Side-chain swaps in an antibody Fv modelled against a Variovorax XRE family regulator

An aspartate on one helix of the target, an XRE family transcriptional regulator from Variovorax, lay where the heavy chain (HC) and light chain (LC) of the starting Fv met. All structures and outcomes here were computed, and none was tested by experiment.

Target sequence: MATLLSPTAHTMRQRFGEWLKTRREDAGVTQLEMSKILGHSYVSMVSQVERGRSLIPPPDLRAWAEAINVKPKEFALQYLYWCHPEASAMLTGVDPFEAEGLEPNPKGAAANPGGHSAAAKKAKKK

Starting Fv: VH: DVQLQESGPSLVKPSQTLSLTCSVTGDSISSNQWSWIRKFPGNRLEYMGYVNRNGRAKYNPSLKSRISITRDTSKNQYYLDLNSVTTEDTATYYCANYWLDYWGQGTLVTVSA VL: DIVLTQSPATLSVTPGNSVSLSCRASQSVGMDLHWYQQKSHESPRLLIKYIPVLESGIPSRFRGRGRGTRFRLSINSVETEDFGMYFCQQSLQSISTFGGGTKLEIK

Predicted structure:
């Protein structure tokens, strides 16, 4: 279960990463500078999040927001919308998958070409 | 509370440089990012550009090399310079923070011979 | 280049009635759609920052909603102080854009 990320969920994380990169660049902060502010040994964590490959640990959200001069509340709203869309929908009444024209769980194994867990794919029927 | 106030000439002749100052109180200009926006006759708004915390700027491509946004942290001010103006640059000019939740009062600049 | 198209250009309403203002984006902007009110001789006032989140101090009769590339600002039971211009704005790109505006006027 935890090893499988739907193609749609992966797309949403990538869009968060693009948003994050743009806000970091707006603030004039390089990945290296941001990593130093956050106390990371390497730029890889910032890079992986911006590419949709990793999530920001929730206790760290405020520090990430402040590093790039984004209000913590606004940062948290964006993080929930893209990375935890079900929670965002419960809070705002707006379904991010529907708003973005994406299916939460695309049908079949073809929607997840690297297919790992068949049980996760069967949990969401058409 | 953050407050912004525009100042500069209300009349500029064509081909000259339009130069405006935004004075900021209630925040350090070096801690944030700051924008210029203008409103044309007919109520069209145009985002002109911003200066970030490092003093570097990004500009609306429609203004290309005509625009410069700079700052002076010791005076807690930032500036707009718009070169080679024409009557089409007649507008109300606003300074605002990057988030556009704090705006100056706006200053009407007329470009006329 | 993200174009925001607002409609209608002018909306006439009797105080006490409800209205809905439309903003359509040329592409998805996620949550990065915002709404401003501007009354005559005043600076724009932020109403909604990151749809649907209402800015602090804005009356609850204002509500933002979005679906796909279509966004709406609703005003329930319009009051006389609500008349003026309304603009949508996107901030997904580093250089943002505004819609052309909707004038809300008394019927």
């Amino acid at each position: 279960m935890a090893t499988l990320l739907s193609p749609t969920a992966h797309t949403m994380r990538q869009r968060f990463g693009e948003w994050l990169k743009t806000r970091r660049e707006d603030a004039g902060v390089t990945q290296l500078e941001m990593s130093k502010i956050l106390g990371h040994s390497y730029v890889s964590m910032v890079s992986q999040v911006e590419r949709g490959r990793s999530l920001i640990p929730p206790p760290d959200l405020r520090a990430w927001a402040e590093a790039i001069n984004v209000k913590p509340k606004e940062f948290a709203l964006q993080y929930l919308y893209w990375c935890h869309p079900e929670a965002s929908a419960m809070l705002t009444g707006v379904d991010p998958f529907e708003a973005e024209g994406l299916e939460p769980n695309p049908k079949g194994a073809a929607a997840n070409p690297g297919g790992h867990s068949a049980a996760a794919k069967k949990a969401k029927k058409k | 509370d953050v407050q912004l106030q525009e100042s500069g000439p209300s009349l500029v002749k064509p081909s000259q440089t339009l130069s405006l100052t935004c004075s900021v109180t209630g925040d350090s200009i070096s801690s944030n990012q700051w924008s210029w926006i203008r409103k044309f006759p007919g109520n069209r708004l145009e985002y002109m550009g911003y200066v970030n915390r490092n003093g570097r700027a990004k500009y609306n491509p429609s203004l290309k090399s005509r625009i410069s946004i700079t700052r002076d942290t010791s005076k807690n001010q930032y500036y707009l310079d718009l070169n080679s103006v024409t009557t089409e640059d007649t507008a109300t000019y606003y300074c605002a923070n990057y988030w556009l939740d704090y705006w100056g009062q706006g200053t009407l600049v007329t470009v006329s011979a | 280049d993200i174009v925001l198209t607002q409609s209608p250009a002018t909306l006439s309403v009797t105080p006490g009635n409800s209205v809905s203002l439309s903003c359509r984006a040329s592409q998805s902007v996620g949550m990065d759609l915002h709404w401003y009110q501007q009354k005559s001789h005043e600076s724009p006032r932020l109403l909604i920052k990151y749809i649907p989140v209402l800015e602090s101090g804005i009356p609850s009769r204002f509500r933002g909603r979005g679906r796909g590339t279509r966004f709406r600002l609703s005003i329930n039971s319009v009051e006389t102080e609500d008349f003026g211009m309304y603009f949508c704005q996107q901030s997904l790109q580093s250089i943002s854009t505004f819609g052309g505006g909707t004038k809300l006027e008394i019927k």

Numbering is sequential along each chain, and residues without an HC or LC label belong to the target. The aspartate, D26, initially formed hydrogen bonds with HC Y50, HC Y98 and LC S94. Each step was made on, and compared with, the incumbent, the best design up to that point.

Step 1. The predicted binding call for LC M31I/V53I was a gain, and this design became the incumbent. LC I31, in CDR-L1, lay against L77, Q78 and Y81 as the methionine had, while LC I53 only grazed K73 and L77. LC Y50 gained a hydrogen bond to E74. The stiffer isoleucine at LC 31 may have suited this largely nonpolar helix face, but neither swap was tested alone.

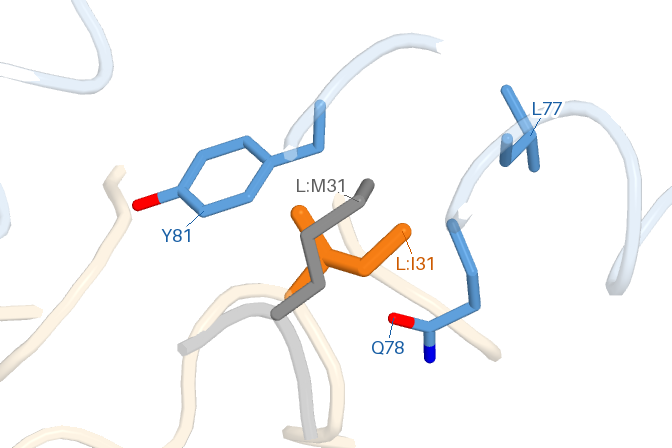
LC M31I beside L77, Q78 and Y81, with the old side chain in gray, the new one in orange and target residues in blue. Throughout, dashed lines are the polar contacts of just the one model drawn; a bond that most other predictions lack is treated as absent in the text.

Step 2. HC Y98G/LC S91A left the modelled complex about as stable, and the incumbent stayed. Glycine in CDR-H3 gave up the tyrosine's hydrogen bond to D26, and LC A91 lost the backbone bond to R23. LC K49 gained a salt bridge to E74, possibly compensating, although LC Y50 lost its bond there.

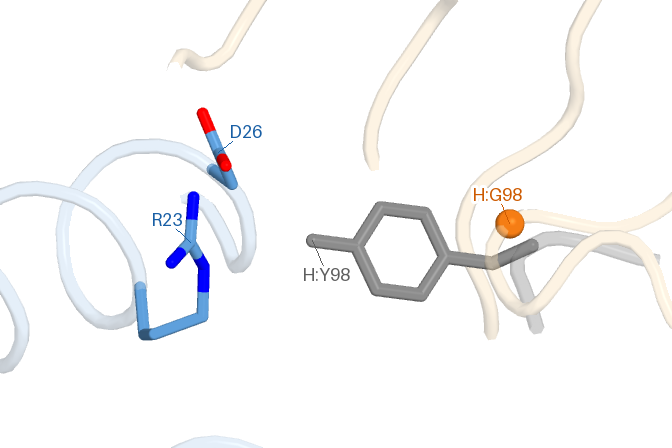
HC Y98G with R23 and D26.

Step 3. With HC Y98R/LC G30D, the binder was expected to bind far worse. HC R98 formed a salt bridge with D26 but brought positive charge near R23. LC D30 pressed against Y81 and W82, and LC I31 lost contact with Q78. Repulsion from R23, or a carboxylate crowded against aromatic rings, could have outweighed the new bridge.

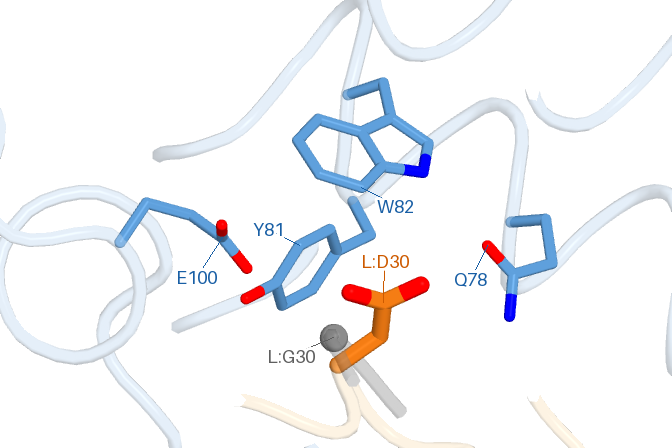
LC G30D with Q78, Y81, W82 and E100.

Step 4. For LC S28V/G30I/D32N, the computed call was a loss. LC V28 could not keep the serine's hydrogen bond to E100, whereas LC N32 retained the bond to Q78. LC I30 met Y81, A99 and E100, and LC I31 traded L77 for W82, suggesting that added bulk had shifted CDR-L1.

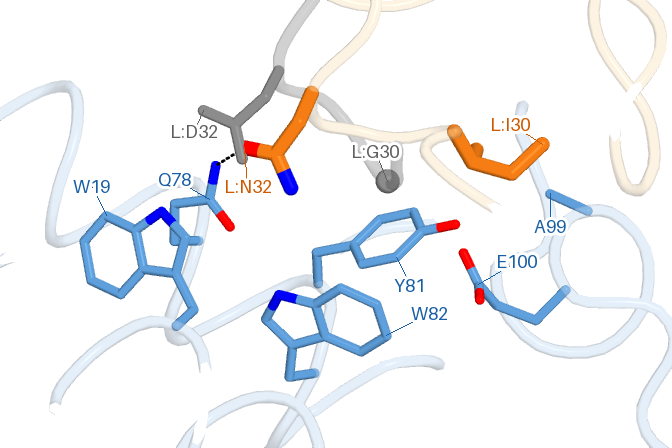
LC G30I/D32N with W19, Q78, Y81, W82, A99 and E100.

Step 5. HC N52S/R56I/LC K49R destabilized the predicted complex. In CDR-H2, HC S52 still rested on A27, but HC I56 lost the arginine's faint contact with G28. The framework residue LC R49 formed a salt bridge with E74 while approaching the positive K71. These mixed changes singled out no cause.

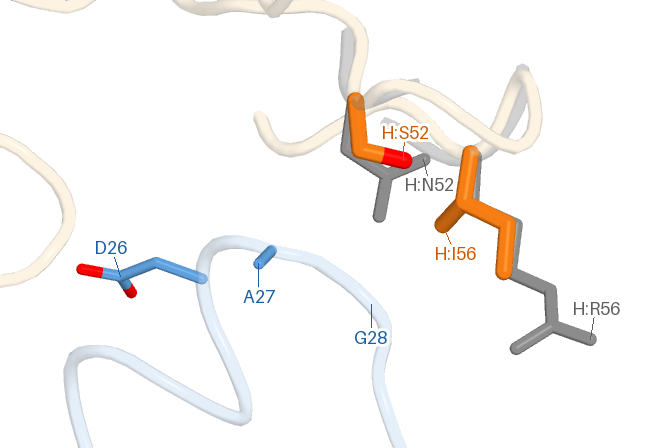
HC N52S/R56I with D26, A27 and G28.

Step 6. Carrying HC Q33P/Y98F, the model pointed to weaker binding. HC F98 lay against D26 without a hydrogen bond, HC P33 only brushed D26, and HC N52 lost contact with A27. Since removing the whole tyrosine side chain had been tolerated in step 2, proline's constraint on CDR-H1 seemed the likelier cost.

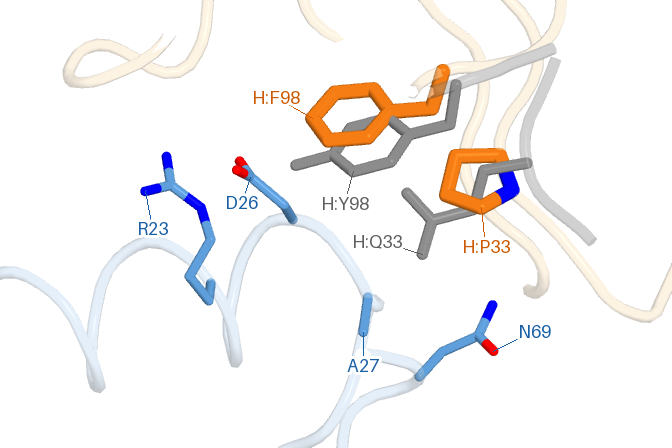
HC Q33P/Y98F with R23, D26, A27 and N69.

Step 7. HC Q33L/D101E was called a gain in predicted binding and became the incumbent. Where the glutamine had made only glancing contacts, HC L33 settled against D26 and A27, plausibly giving the alanine methyl a nonpolar partner. HC E101 kept the salt bridge to K71, although it neared the acidic E74. HC R53 gained a bond to the A27 backbone and HC W99 reached R23, while LC Y50 lost its bond to E74. The credit could not be divided between the swaps.

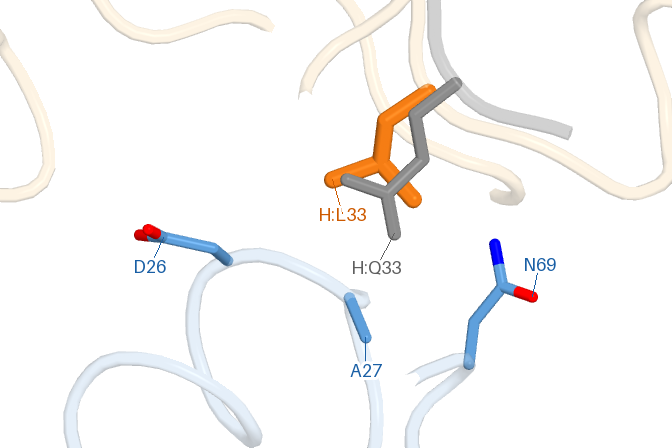
HC Q33L with D26, A27 and N69.

Step 8. HC I29V/N54K made essentially no difference to computed stability and was not retained at this step. HC 29 stayed off the target. HC K54 preserved the hydrogen bond to the G28 backbone, lay against that residue and added a salt bridge to E33. Exposed salt bridges often barely repay the cost of shedding water, which may have applied here.

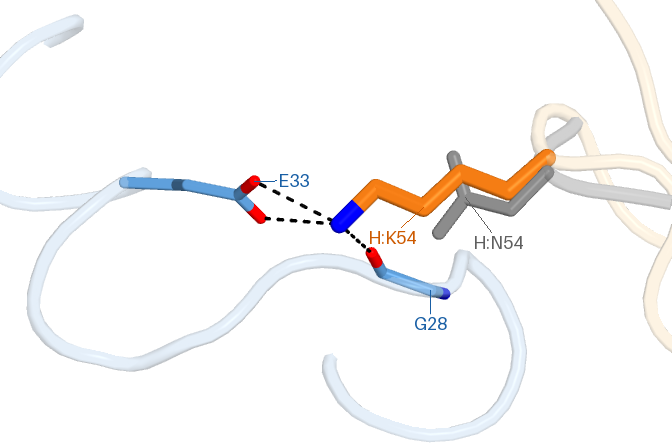
HC N54K with G28 and E33.

Step 9. With HC E101D/LC G30Y in place, poorer binding was predicted. The restored aspartate still paired with K71, and LC Y30 reached R15 and W82. However, HC Y50, HC N52 and HC R53 lost hydrogen bonds to D26 and A27, as though the Fv had tilted to accommodate the ring or the shorter acid.

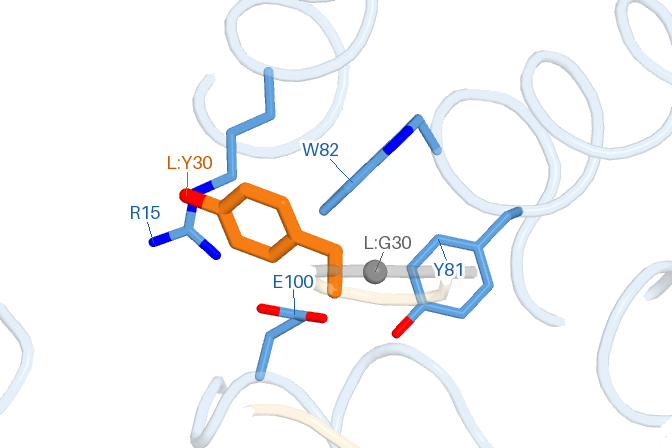
LC G30Y with R15, Y81, W82 and E100.

Step 10. The call for HC N52W/W99Q was a large loss of predicted binding. HC W52 kept the bond to the D26 backbone and lay against D26 and G28, but its neighbours lost their bonds to the A27 and G28 backbones. HC Q99 only skimmed N69, abandoning the tryptophan's contacts with R23 and V70. Both crowding in CDR-H2 and lost nonpolar surface in CDR-H3 were plausible causes.

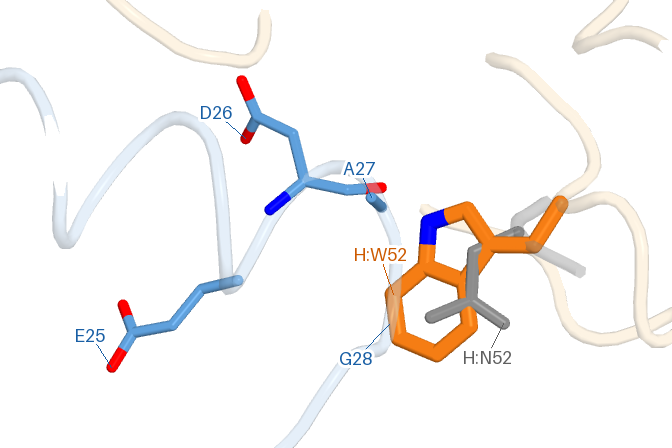
HC N52W with E25, D26, A27 and G28.

Step 11. HC L33Y/Y50W left modelled stability roughly unchanged and was set aside. HC Y33 covered D26, A27 and N69 and bonded to the A27 backbone, while HC W50 lay against D26 without the former hydrogen bond. HC R53 gained a bond to N69 and lost one to A27, and HC N32 and HC Y98 lost bonds to N69 and R23, respectively. The exchanges apparently balanced.

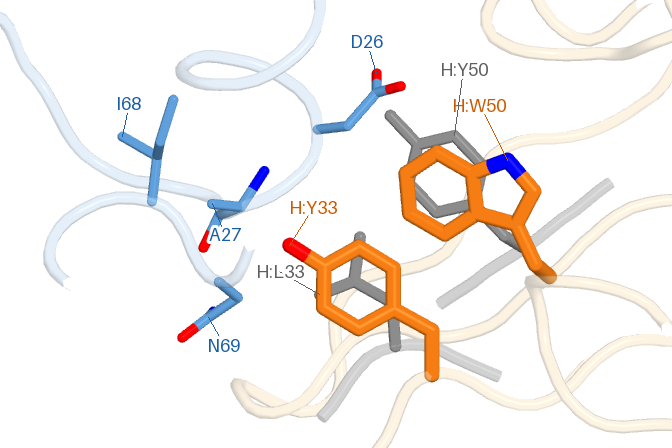
HC L33Y/Y50W with D26, A27, I68 and N69.

Step 12. With LC L54R/Q93S, the binder was expected to bind about as well, so the incumbent stood. LC 54 remained away from the target, and LC 93 only grazed R23 with either side chain. New hydrogen bonds elsewhere, including LC Y50 to E74, brought no evident benefit.

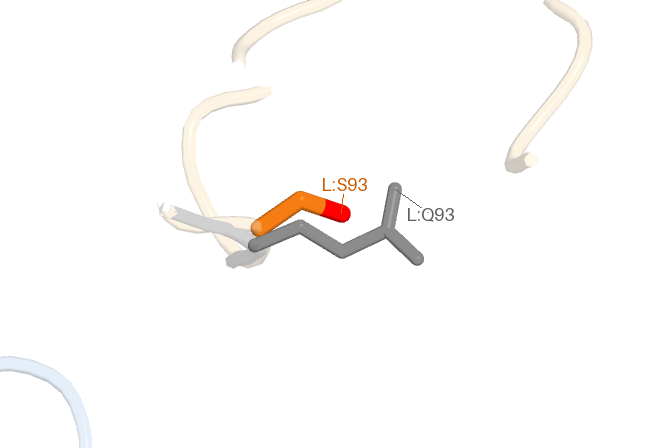
LC Q93S, with no target residue near enough to be drawn.

Step 13. For HC I29V/N54K/LC P52T, the computed call was a gain, and the design became the incumbent. HC K54 again engaged G28 and E33, and LC Y50 recovered its bond to E74. Only LC P52T distinguished this design from step 8, so it made the difference in this background, although neither residue at LC 52 held a lasting target contact. Replacing proline may have relaxed CDR-L2, but the contacts did not settle this.

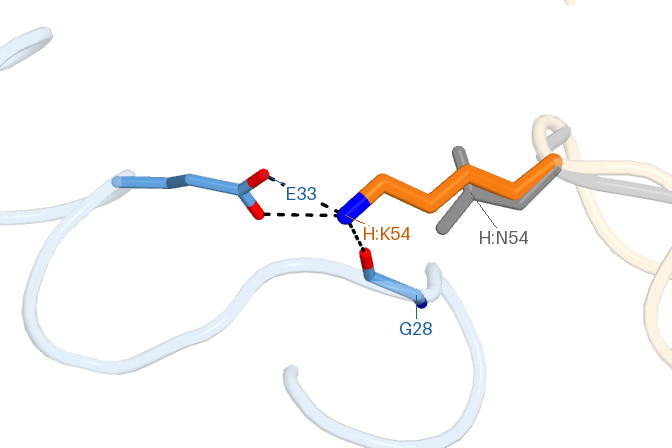
HC N54K with G28 and E33.

Step 14. HC N32R/N52K/K54G strongly destabilized the modelled complex. HC R32 lost the hydrogen bond to N69, HC K52 bonded to the backbone of E25 instead of D26, and HC G54 gave up both G28 and E33. HC R53 also released the A27 backbone. The combined loosening of CDR-H2 probably explained much of the loss.

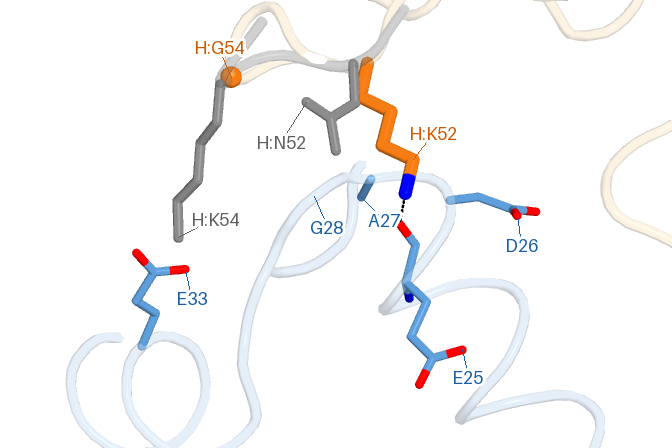
HC N52K/K54G with E25, D26, A27, G28 and E33.

Step 15. With LC I31S/D32N, predicted binding was much the same, and neither swap was kept. LC S31 lost L77 but stayed against Y81 and formed a hydrogen bond to Q78, as did LC N32. Polar contact apparently could substitute for some nonpolar packing here, and Q78 did not seem to need a charged partner.

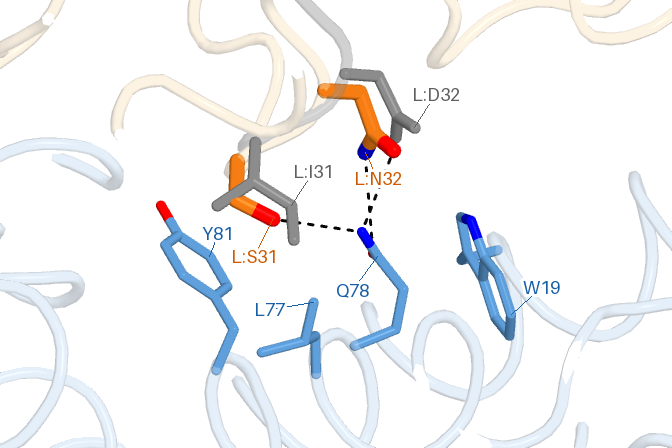
LC I31S/D32N with W19, L77, Q78 and Y81.

Step 16. The predicted call for LC G30Y/L92I was a loss. LC Y30 lay against R15, W82 and E100, while LC S28 lost its bond to E100. In CDR-L3, LC I92 lost the backbone bond to R23. Every replacement of LC G30 had accompanied a loss, suggesting a need for glycine's small size or flexibility, although none was made alone.

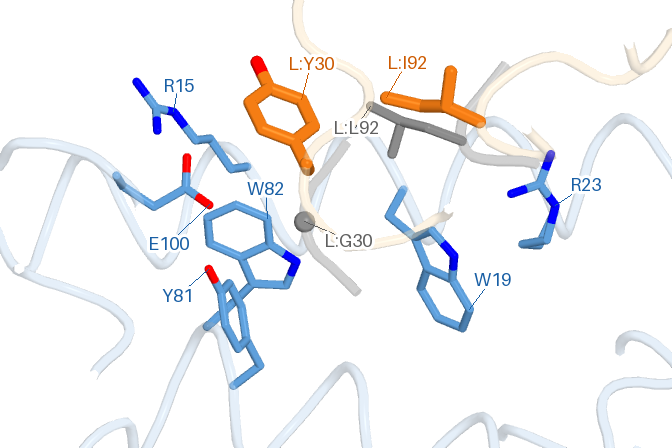
LC G30Y/L92I with R15, W19, R23, Y81, W82 and E100.

Step 17. HC N32Y/Y50H left the computed complex about as stable, and the incumbent remained. HC Y32 and HC H50 gave up hydrogen bonds to N69 and D26, respectively, keeping only faint contact. As in step 11, those bonds appeared dispensable.

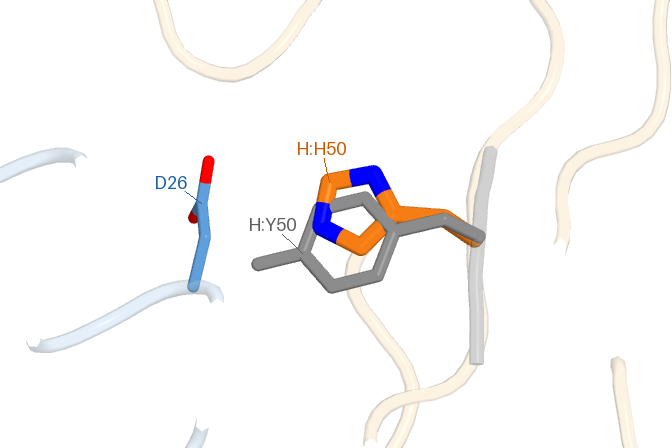
HC Y50H with D26.

The best design came from step 13 and carried HC I29V/Q33L/N54K/D101E and LC M31I/P52T/V53I. It was predicted to bind far better than the starting Fv, with a confidently modelled interface.

Final Fv: VH: DVQLQESGPSLVKPSQTLSLTCSVTGDSVSSNLWSWIRKFPGNRLEYMGYVNRKGRAKYNPSLKSRISITRDTSKNQYYLDLNSVTTEDTATYYCANYWLEYWGQGTLVTVSA VL: DIVLTQSPATLSVTPGNSVSLSCRASQSVGIDLHWYQQKSHESPRLLIKYITILESGIPSRFRGRGRGTRFRLSINSVETEDFGMYFCQQSLQSISTFGGGTKLEIK

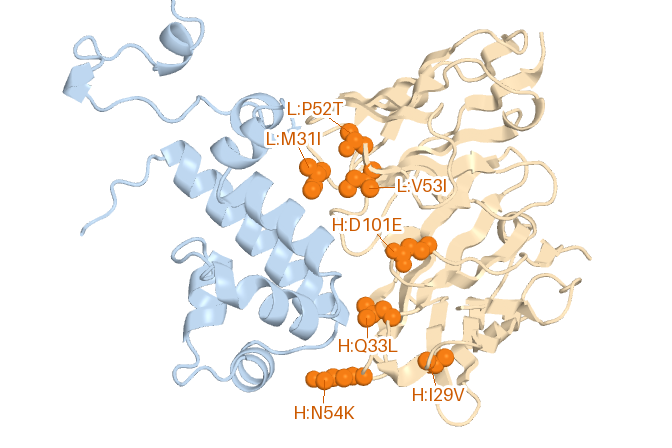
The final complex, with the target in pale blue, the binder in pale orange and side chains differing from the start as orange spheres.

The predictions favored a binder that gripped the stretch from R23 to G28. That meant a compact asparagine at HC 52 with backbone-bonding neighbours at HC 53 and 54, leucine or tyrosine at HC 33 over A27, and tryptophan at HC 99 against R23 and V70. Individual hydrogen bonds to the D26 side chain appeared negotiable. An acid at HC 101 paired with K71, and lysine at HC 54 reached E33 without a clear benefit of its own.

On the light chain, the models favored isoleucine or serine at LC 31 against Q78 and Y81, aspartate or asparagine at LC 32 for Q78, serine at LC 28 for E100, and threonine over proline at LC 52. They disfavored designs that replaced LC G30, HC N52 or HC W99, put proline at HC 33, or placed arginine at HC 98 beside R23. Because these swaps were all made in combination, each caution remains an inference.